# Shaping a minibinder against a Leptospira HAD-superfamily hydrolase

A phenylalanine on one helix of the target, a HAD-superfamily hydrolase from Leptospira, marks the binding site. Its ring forms a hydrophobic patch with nearby isoleucines, bordered by lysines and acidic residues.

Target sequence: MKNVFIFDMDGVILDSEKIYLDMNQKWFHEMGFNLPIHIHQKYVGISAKIFWNFLKSEFNLPEEIDHYIQLEKEMKFNTLSSLELKPTIYLIEYLNFLKSKNYKIALASSSLRKNINLILNKLNITNYFDFIISGEEVTLGKPNPEIFLKVSQFFNCNINNCVVIEDSTNGIKAAKAANMFCIGFFNPNSGNQDLSLADIVIDNFKDKKIYEF

Starting minibinder, 64 residues: MAKLKYTEKDGYAYIEKSDFKEFLHDYFHDPKSELTDQEFYIIQQIAREINDDDEDEVYKVELQ

Modelled complex:
């Protein structure tokens, strides 16, 4: 019986990749360079160290890459703080449905704990989640299954009771490595993600397939 | 199509830093380029070494 639902945040709860892309495009312009959008979108799924190594070399940036990475982290938090945030369409309806079934709801995100807390508070959805885990609280990030296994450990439940909702190649790989059922959430702003390993694929939270657990 | 160049010896990949720079340029500038599983693994290992003040001209990565 599927009764534990584990949500990724970025690209699932909130279309955050679009927010960060717009933020960085403005910042790059202020630094005196332009990065075509199709190049910038390849950052999705690539570590910040690799992307900033590319940018530093490509544009002869004067500071160490860790300087830019730290500034990007601060800017992400400040940008999220300043914006009116909207949840993914029909997400609230689906969370209400899961609660009406007395199912457990968890969030498992690679993002910093402070960003998770800010987003959930601004969306006024914190109280839907029975457990929240950040990438800061695991040893190995996605595609390693650790973050999802820690959710099942918290609830003391069988992995066969768990459903993961993910939009990313690495997130789906992590769910399958944990032997959990995985709903692939198609988000056009998440770049080139491979959803083929997901057990089912949806593009919105009204899809009837996710109401029949 | 971008291709990461490296020398393989005794279970290690040796990637010239100049070849890595060229690879990243080619990868990011081609919107259709994709990473093989091996390339993704090597890149992730190199990411752990970036900003090392090592004078070596080569990244050394233990292969899986």

At the start, the binder's first helix lays Leu24, Phe28 and His29 against that ring, target Phe54, while its second helix touches target Ile50, Asn170 and Lys173. All structures and changes in binding described here come from calculation rather than experiment.

## 1. What do H29Y, F40L and I43A do to the starting design?

Predicted affinity falls. Binder Tyr29 keeps the histidine's contacts with target Ile39, Phe54 and Glu58. On the second helix, however, Leu40 loses target Asn170 and Ala43 hardly reaches target Ile50. The smaller side chains may be responsible, though neither is tested alone. The starting design stays.

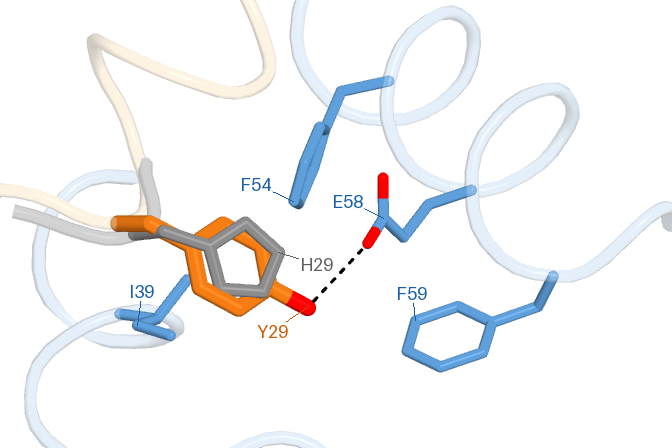
H29Y beside target Ile39, Phe54 and Glu58, with the old side chain gray, the new one orange and target residues blue. In every panel, a dashed line is a polar contact in that particular model; some don't hold up in repeat predictions, and the text doesn't count them.

## 2. How does a variant with Y41L, I43L and D52E fare?

It ranks higher and becomes the best design so far. In a binder loop, Asp52 has no lasting partner, whereas Glu52 forms a salt bridge with target Lys56 and a hydrogen bond to the backbone of target Ile65. The extra methylene probably supplies the reach, despite bringing the charge near target Glu64. Binder Leu43 still rests on target Ile50, and position 41 has no steady contact before or after.

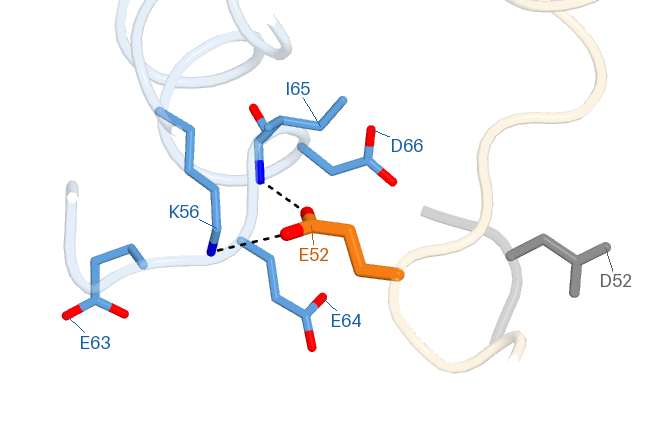
D52E near target Lys56, Glu64 and Ile65, with the old binder laid onto the new pose.

## 3. What follows from L24Y, Y27D and F40Y?

Predicted affinity falls sharply, and the variant has no reliably modelled complex. Beforehand, binder Leu24 lies against target Ile50, Asn53 and Phe54, Tyr27 against target Lys42, and Phe40 against target Pro143 and Asn170. Crowding at position 24 or losing the ring at 27 could each disturb the first helix's fit.

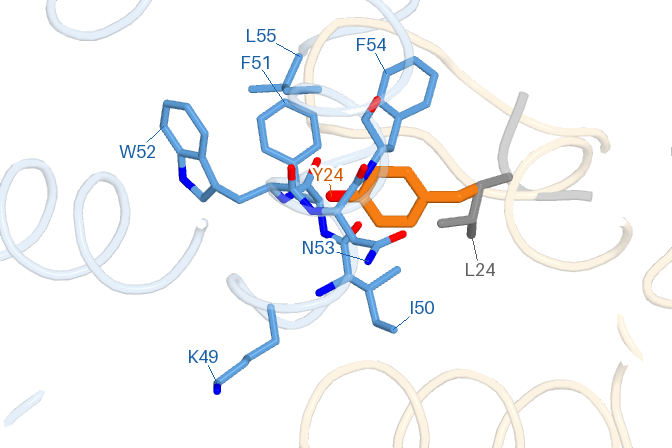
L24Y near target Ile50, Asn53 and Phe54, with the variant laid onto the earlier design's pose.

## 4. Where do F40M and Q45L leave the design?

Higher in the ranking, so both second-helix substitutions carry forward. Binder Met40 keeps the phenylalanine's contact with target Pro143 but not with Asn170, and binder Gln44 gains a hydrogen bond to the backbone of target Lys142. Flexible methionine may let the helix settle differently. Position 45 makes no steady contact either way, although leucine could help by favoring a helix.

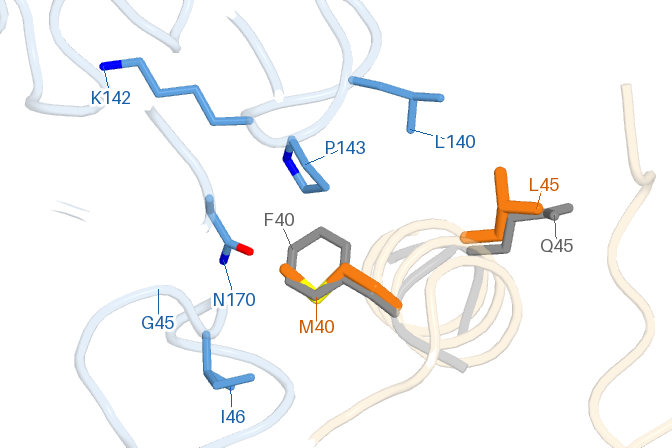
F40M and Q45L with target Lys142, Pro143 and Asn170.

## 5. What happens with F20A and H29K?

The variant ranks far lower. Binder Ala20 gives up the phenylalanine's contact with target Ile50. Lys29 forms a salt bridge with target Glu58 but loses the histidine's packing against target Ile39 and Phe54, and binder Leu24 and Leu43 lose contacts too. A charge pair apparently cannot make up for so much hydrophobic packing.

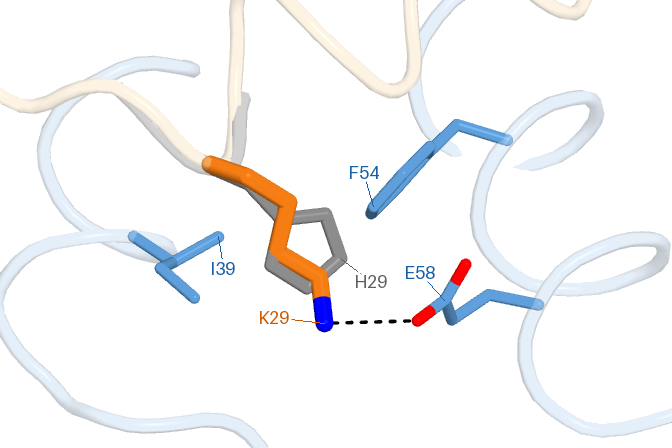
H29K beside target Ile39, Phe54 and Glu58.

## 6. How do F28L and L35A affect the prediction?

Predicted affinity drops steeply, leaving the binder's placement uncertain. Binder Phe28 ordinarily sits among target Ile39, Lys42, Phe51 and Phe54, while loop residue Leu35 only grazes target Ile46. Losing the ring is the likelier cause, since leucine offers less surface to this aromatic patch, but L35A may contribute.

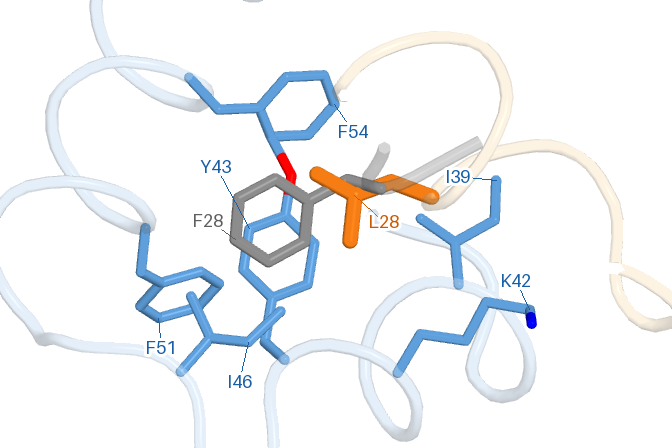
F28L among target Ile39, Lys42, Phe51 and Phe54.

## 7. What comes of pairing L24D with E52Q?

The pair ranks far lower, with no dependable binding arrangement. Asp24 would put a charge where the binder's leucine covers target Ile50 and Phe54, and neutral Gln52 cannot keep the salt bridge to target Lys56. Either could be costly.

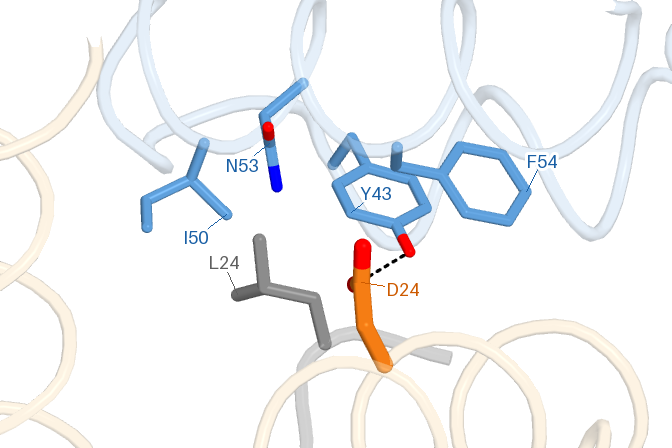
L24D beside target Ile50, Asn53 and Phe54.

## 8. How does the design respond to F20I, P31N and Q44R?

Its predicted affinity falls a long way, and no trustworthy complex emerges. In the best design so far, binder Phe20 touches target Ile50, Pro31 touches target His38, and Gln44 hydrogen-bonds to the backbone of target Gly141 and Lys142. The variant removes an aromatic ring, frees a rigid loop position and swaps an amide for a long cation, so the cause cannot be singled out.

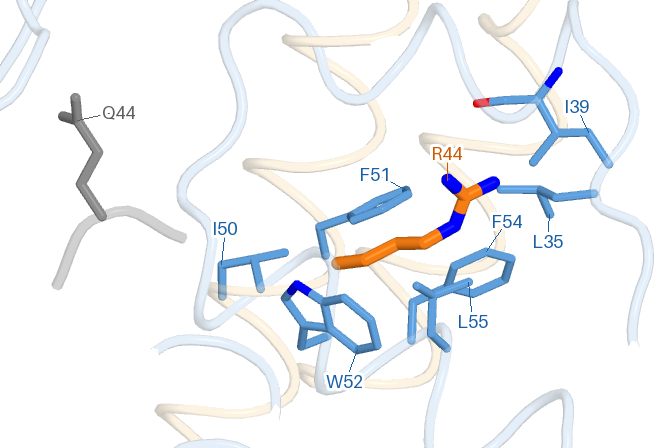
Q44R with target Ile39, Ile50 and Phe54, the variant laid onto the earlier design's pose.

## 9. What is the effect of K21L, M40K and L43I?

This variant ranks far lower and cannot be placed with confidence. The original binder residues Lys21, Met40 and Leu43 touch target Ser57, Pro143 and Ile50, respectively. Lys40 might be repelled by target Lys142 and Lys173, and branched Ile43 might fit differently, but both ideas are conjecture.

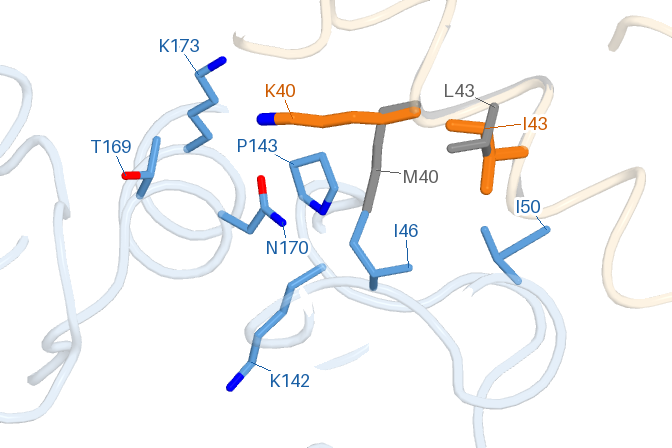
M40K and L43I near target Ile50, Lys142, Pro143 and Lys173, with the variant laid onto the earlier design's pose.

## 10. Where does a variant with Y27E, E52S and Y59S rank?

Far lower, and its position on the target is unresolved. Binder Tyr27 no longer offers a ring to target Lys42, and short, neutral Ser52 cannot form a salt bridge with target Lys56. Binder Tyr59, on the third strand, only brushes target Asn53, so any effect there may act through the binder's fold.

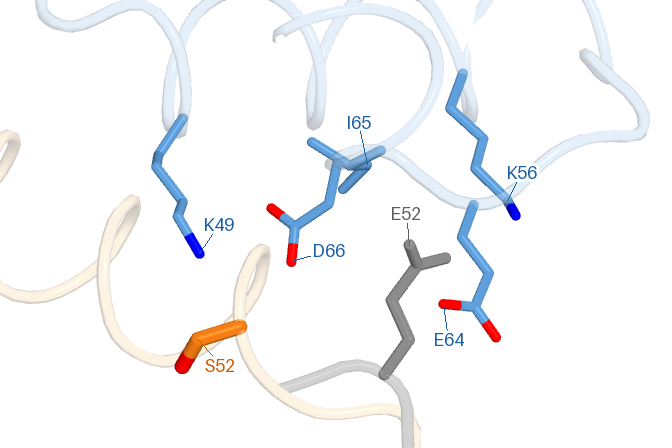
E52S near target Lys56, Glu64 and Ile65, with the variant laid onto the earlier design's pose.

## 11. What do L24W, A47M and I50Y bring?

They bring a large fall in predicted affinity, with no convincing complex. Each enlarges a side chain already touching the target: binder Leu24 and Ala47 both meet target Ile50, and the binder's own Ile50 meets target Lys49 and Asn53. The added bulk plausibly overfills this region.

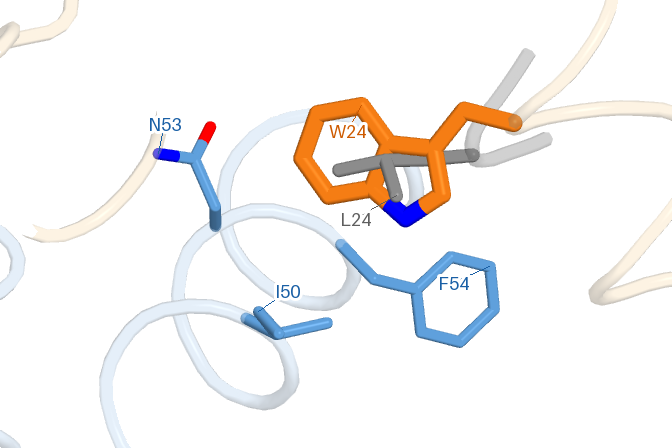
L24W beside target Ile50, Asn53 and Phe54.

## 12. How do H29W and R48L change things?

Predicted affinity rises, and both substitutions are kept. At the end of the first helix, Trp29 retains the histidine's packing against target Ile39 and Phe54 and a hydrogen bond to target Glu58. It also reaches target Pro36, and both it and binder Phe28 gain backbone hydrogen bonds to target His38. The indole seems to suit this edge of the patch by combining a broad face with an NH donor.

Binder Leu48 loses the arginine's hydrogen bond to the backbone of target Thr139 and most of its contact with Thr139 and Leu140. That points toward tryptophan as the source of the gain, without isolating it.

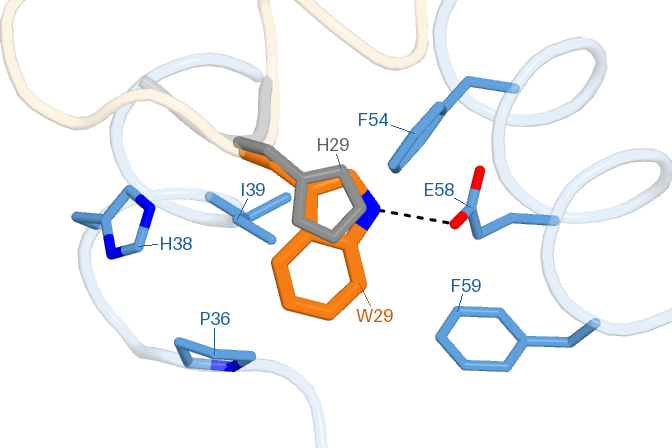
H29W among target Pro36, His38, Ile39, Phe54 and Glu58.

## 13. What results from W29F and E52D?

The variant ranks lower. Binder Phe29 still covers target Ile39 and Phe54, but loses target Pro36 and the hydrogen bonds to His38 and Glu58. Binder Asp52 keeps its bond to the backbone of target Ile65, yet loses the Lys56 salt bridge while staying near target Glu64. Both substitutions are conservative, which suggests that reach and hydrogen bonding matter beyond chemical class.

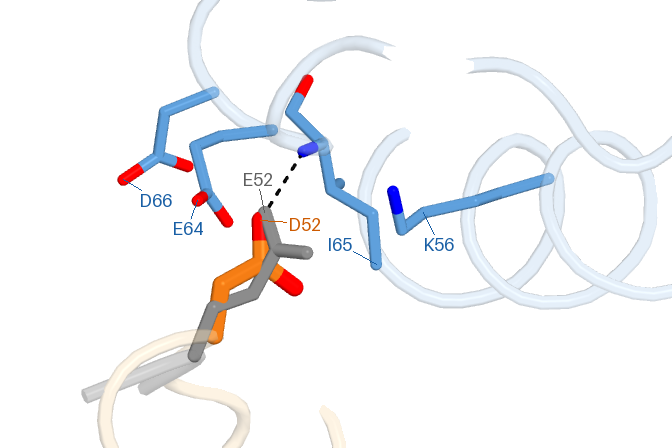
E52D beside target Lys56, Glu64 and Ile65.

## 14. How do H25K, W29D and P31D fare together?

Predicted affinity falls heavily. Binder Lys25 trades a hydrogen bond to target Glu58 for a salt bridge, and Asp31 touches target His38 as proline does. Asp29, however, scarcely meets target Ile39 and loses the tryptophan's other contacts. A small, charged residue at this hydrophobic patch is the most likely problem.

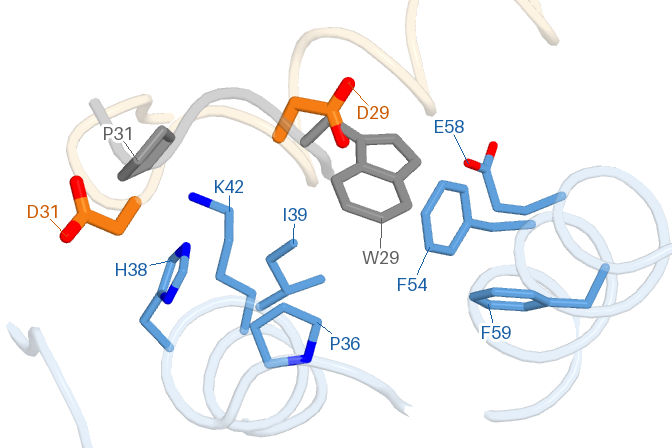
W29D and P31D near target Pro36, His38, Ile39 and Phe54.

## 15. What do L24Y and E52N do in combination?

They send the design far lower in the ranking. Binder Tyr24 hydrogen-bonds to target Asn53 and still touches Phe54, but leaves target Ile50. Asn52 holds none of the glutamate's contacts with target Lys56, Glu64 and Ile65. The new hydrogen bonds appear insufficient to offset these losses.

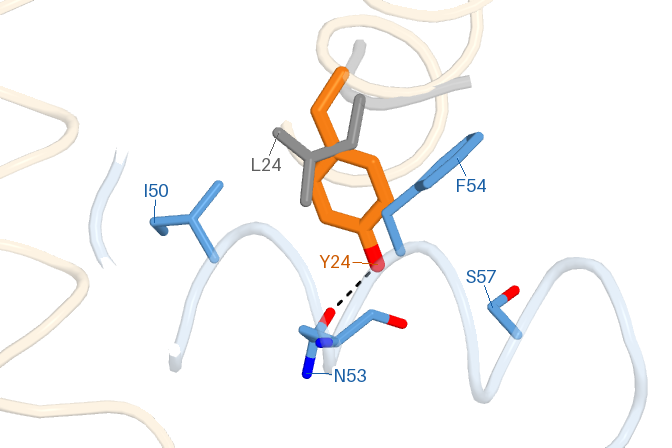
L24Y beside target Ile50, Asn53, Phe54 and Ser57.

## 16. What about L24Y with I50S and E52Q?

Predicted affinity again falls sharply, this time without a credible bound arrangement. Tyr24 adds bulk by target Phe54, binder Ser50 offers less surface than isoleucine to target Lys49 and Asn53, and Gln52 removes the charge facing target Lys56. Their separate effects are unknown.

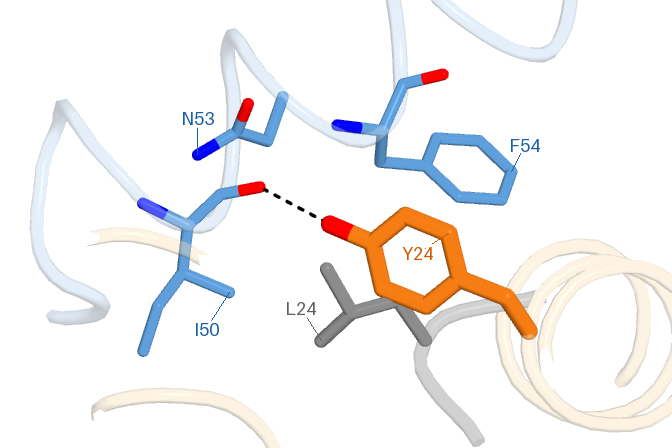
L24Y with target Ile50, Asn53 and Phe54.

## 17. How does a variant with Y27E and L35K compare?

It ranks far lower, with no reliable placement. Binder Glu27 could in principle pair with target Lys42, but it lacks the tyrosine ring that lies along that lysine. Binder Lys35 puts a charge where leucine skims target Ile46. Lost packing, at the interface or within the binder, may explain the result.

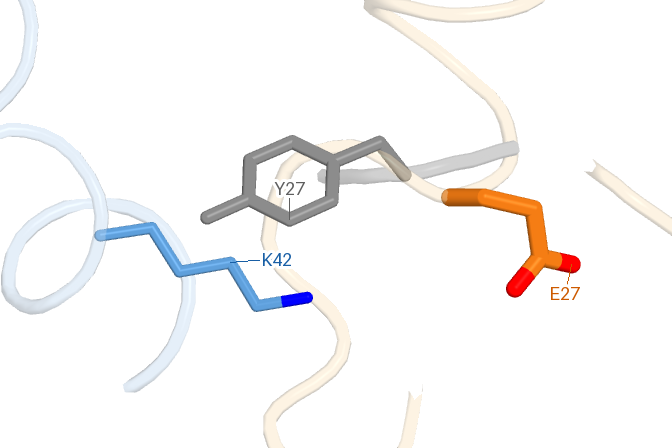
Y27E beside target Lys42, with the variant laid onto the earlier design's pose.

## Which design comes out best?

Variant 12 is the best overall, ranking far higher than the start, with a confidently predicted interface. It carries Y41L, I43L and D52E from variant 2, F40M and Q45L from variant 4, and its own H29W and R48L.

Final sequence: MAKLKYTEKDGYAYIEKSDFKEFLHDYFWDPKSELTDQEMLILQLIALEINEDDEDEVYKVELQ

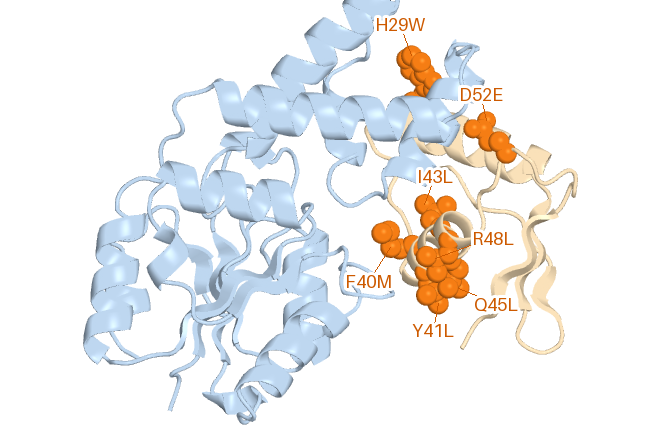
The whole final complex, with the target pale blue, the binder pale orange and side chains that differ from the start as orange spheres.

## What does this target want from a binder?

The predictions favor a hydrophobic first helix over target Ile39, Ile50, Phe51 and Phe54. On the binder, that means phenylalanines at 20 and 28, a medium-sized leucine at 24, and tryptophan at 29, which also hydrogen-bonds to target Glu58. Binder Tyr27 adds a ring against target Lys42.

Around this core, they favor glutamate at binder position 52, with the charge and length to reach target Lys56. On the second helix, the preferred design has methionine at 40 against target Pro143 and glutamine at 44 bonded to the neighboring target backbone.

They disfavor variants with added bulk or charge at binder position 24, smaller side chains at 20 or 28, an acid at 27, either charge at 29, or a shorter or neutral residue at 52. Because the substitutions come in groups, each preference is an inference. The recurring pattern is that predicted affinity falls when hydrophobic packing is given up, even where a new salt bridge or hydrogen bond appears.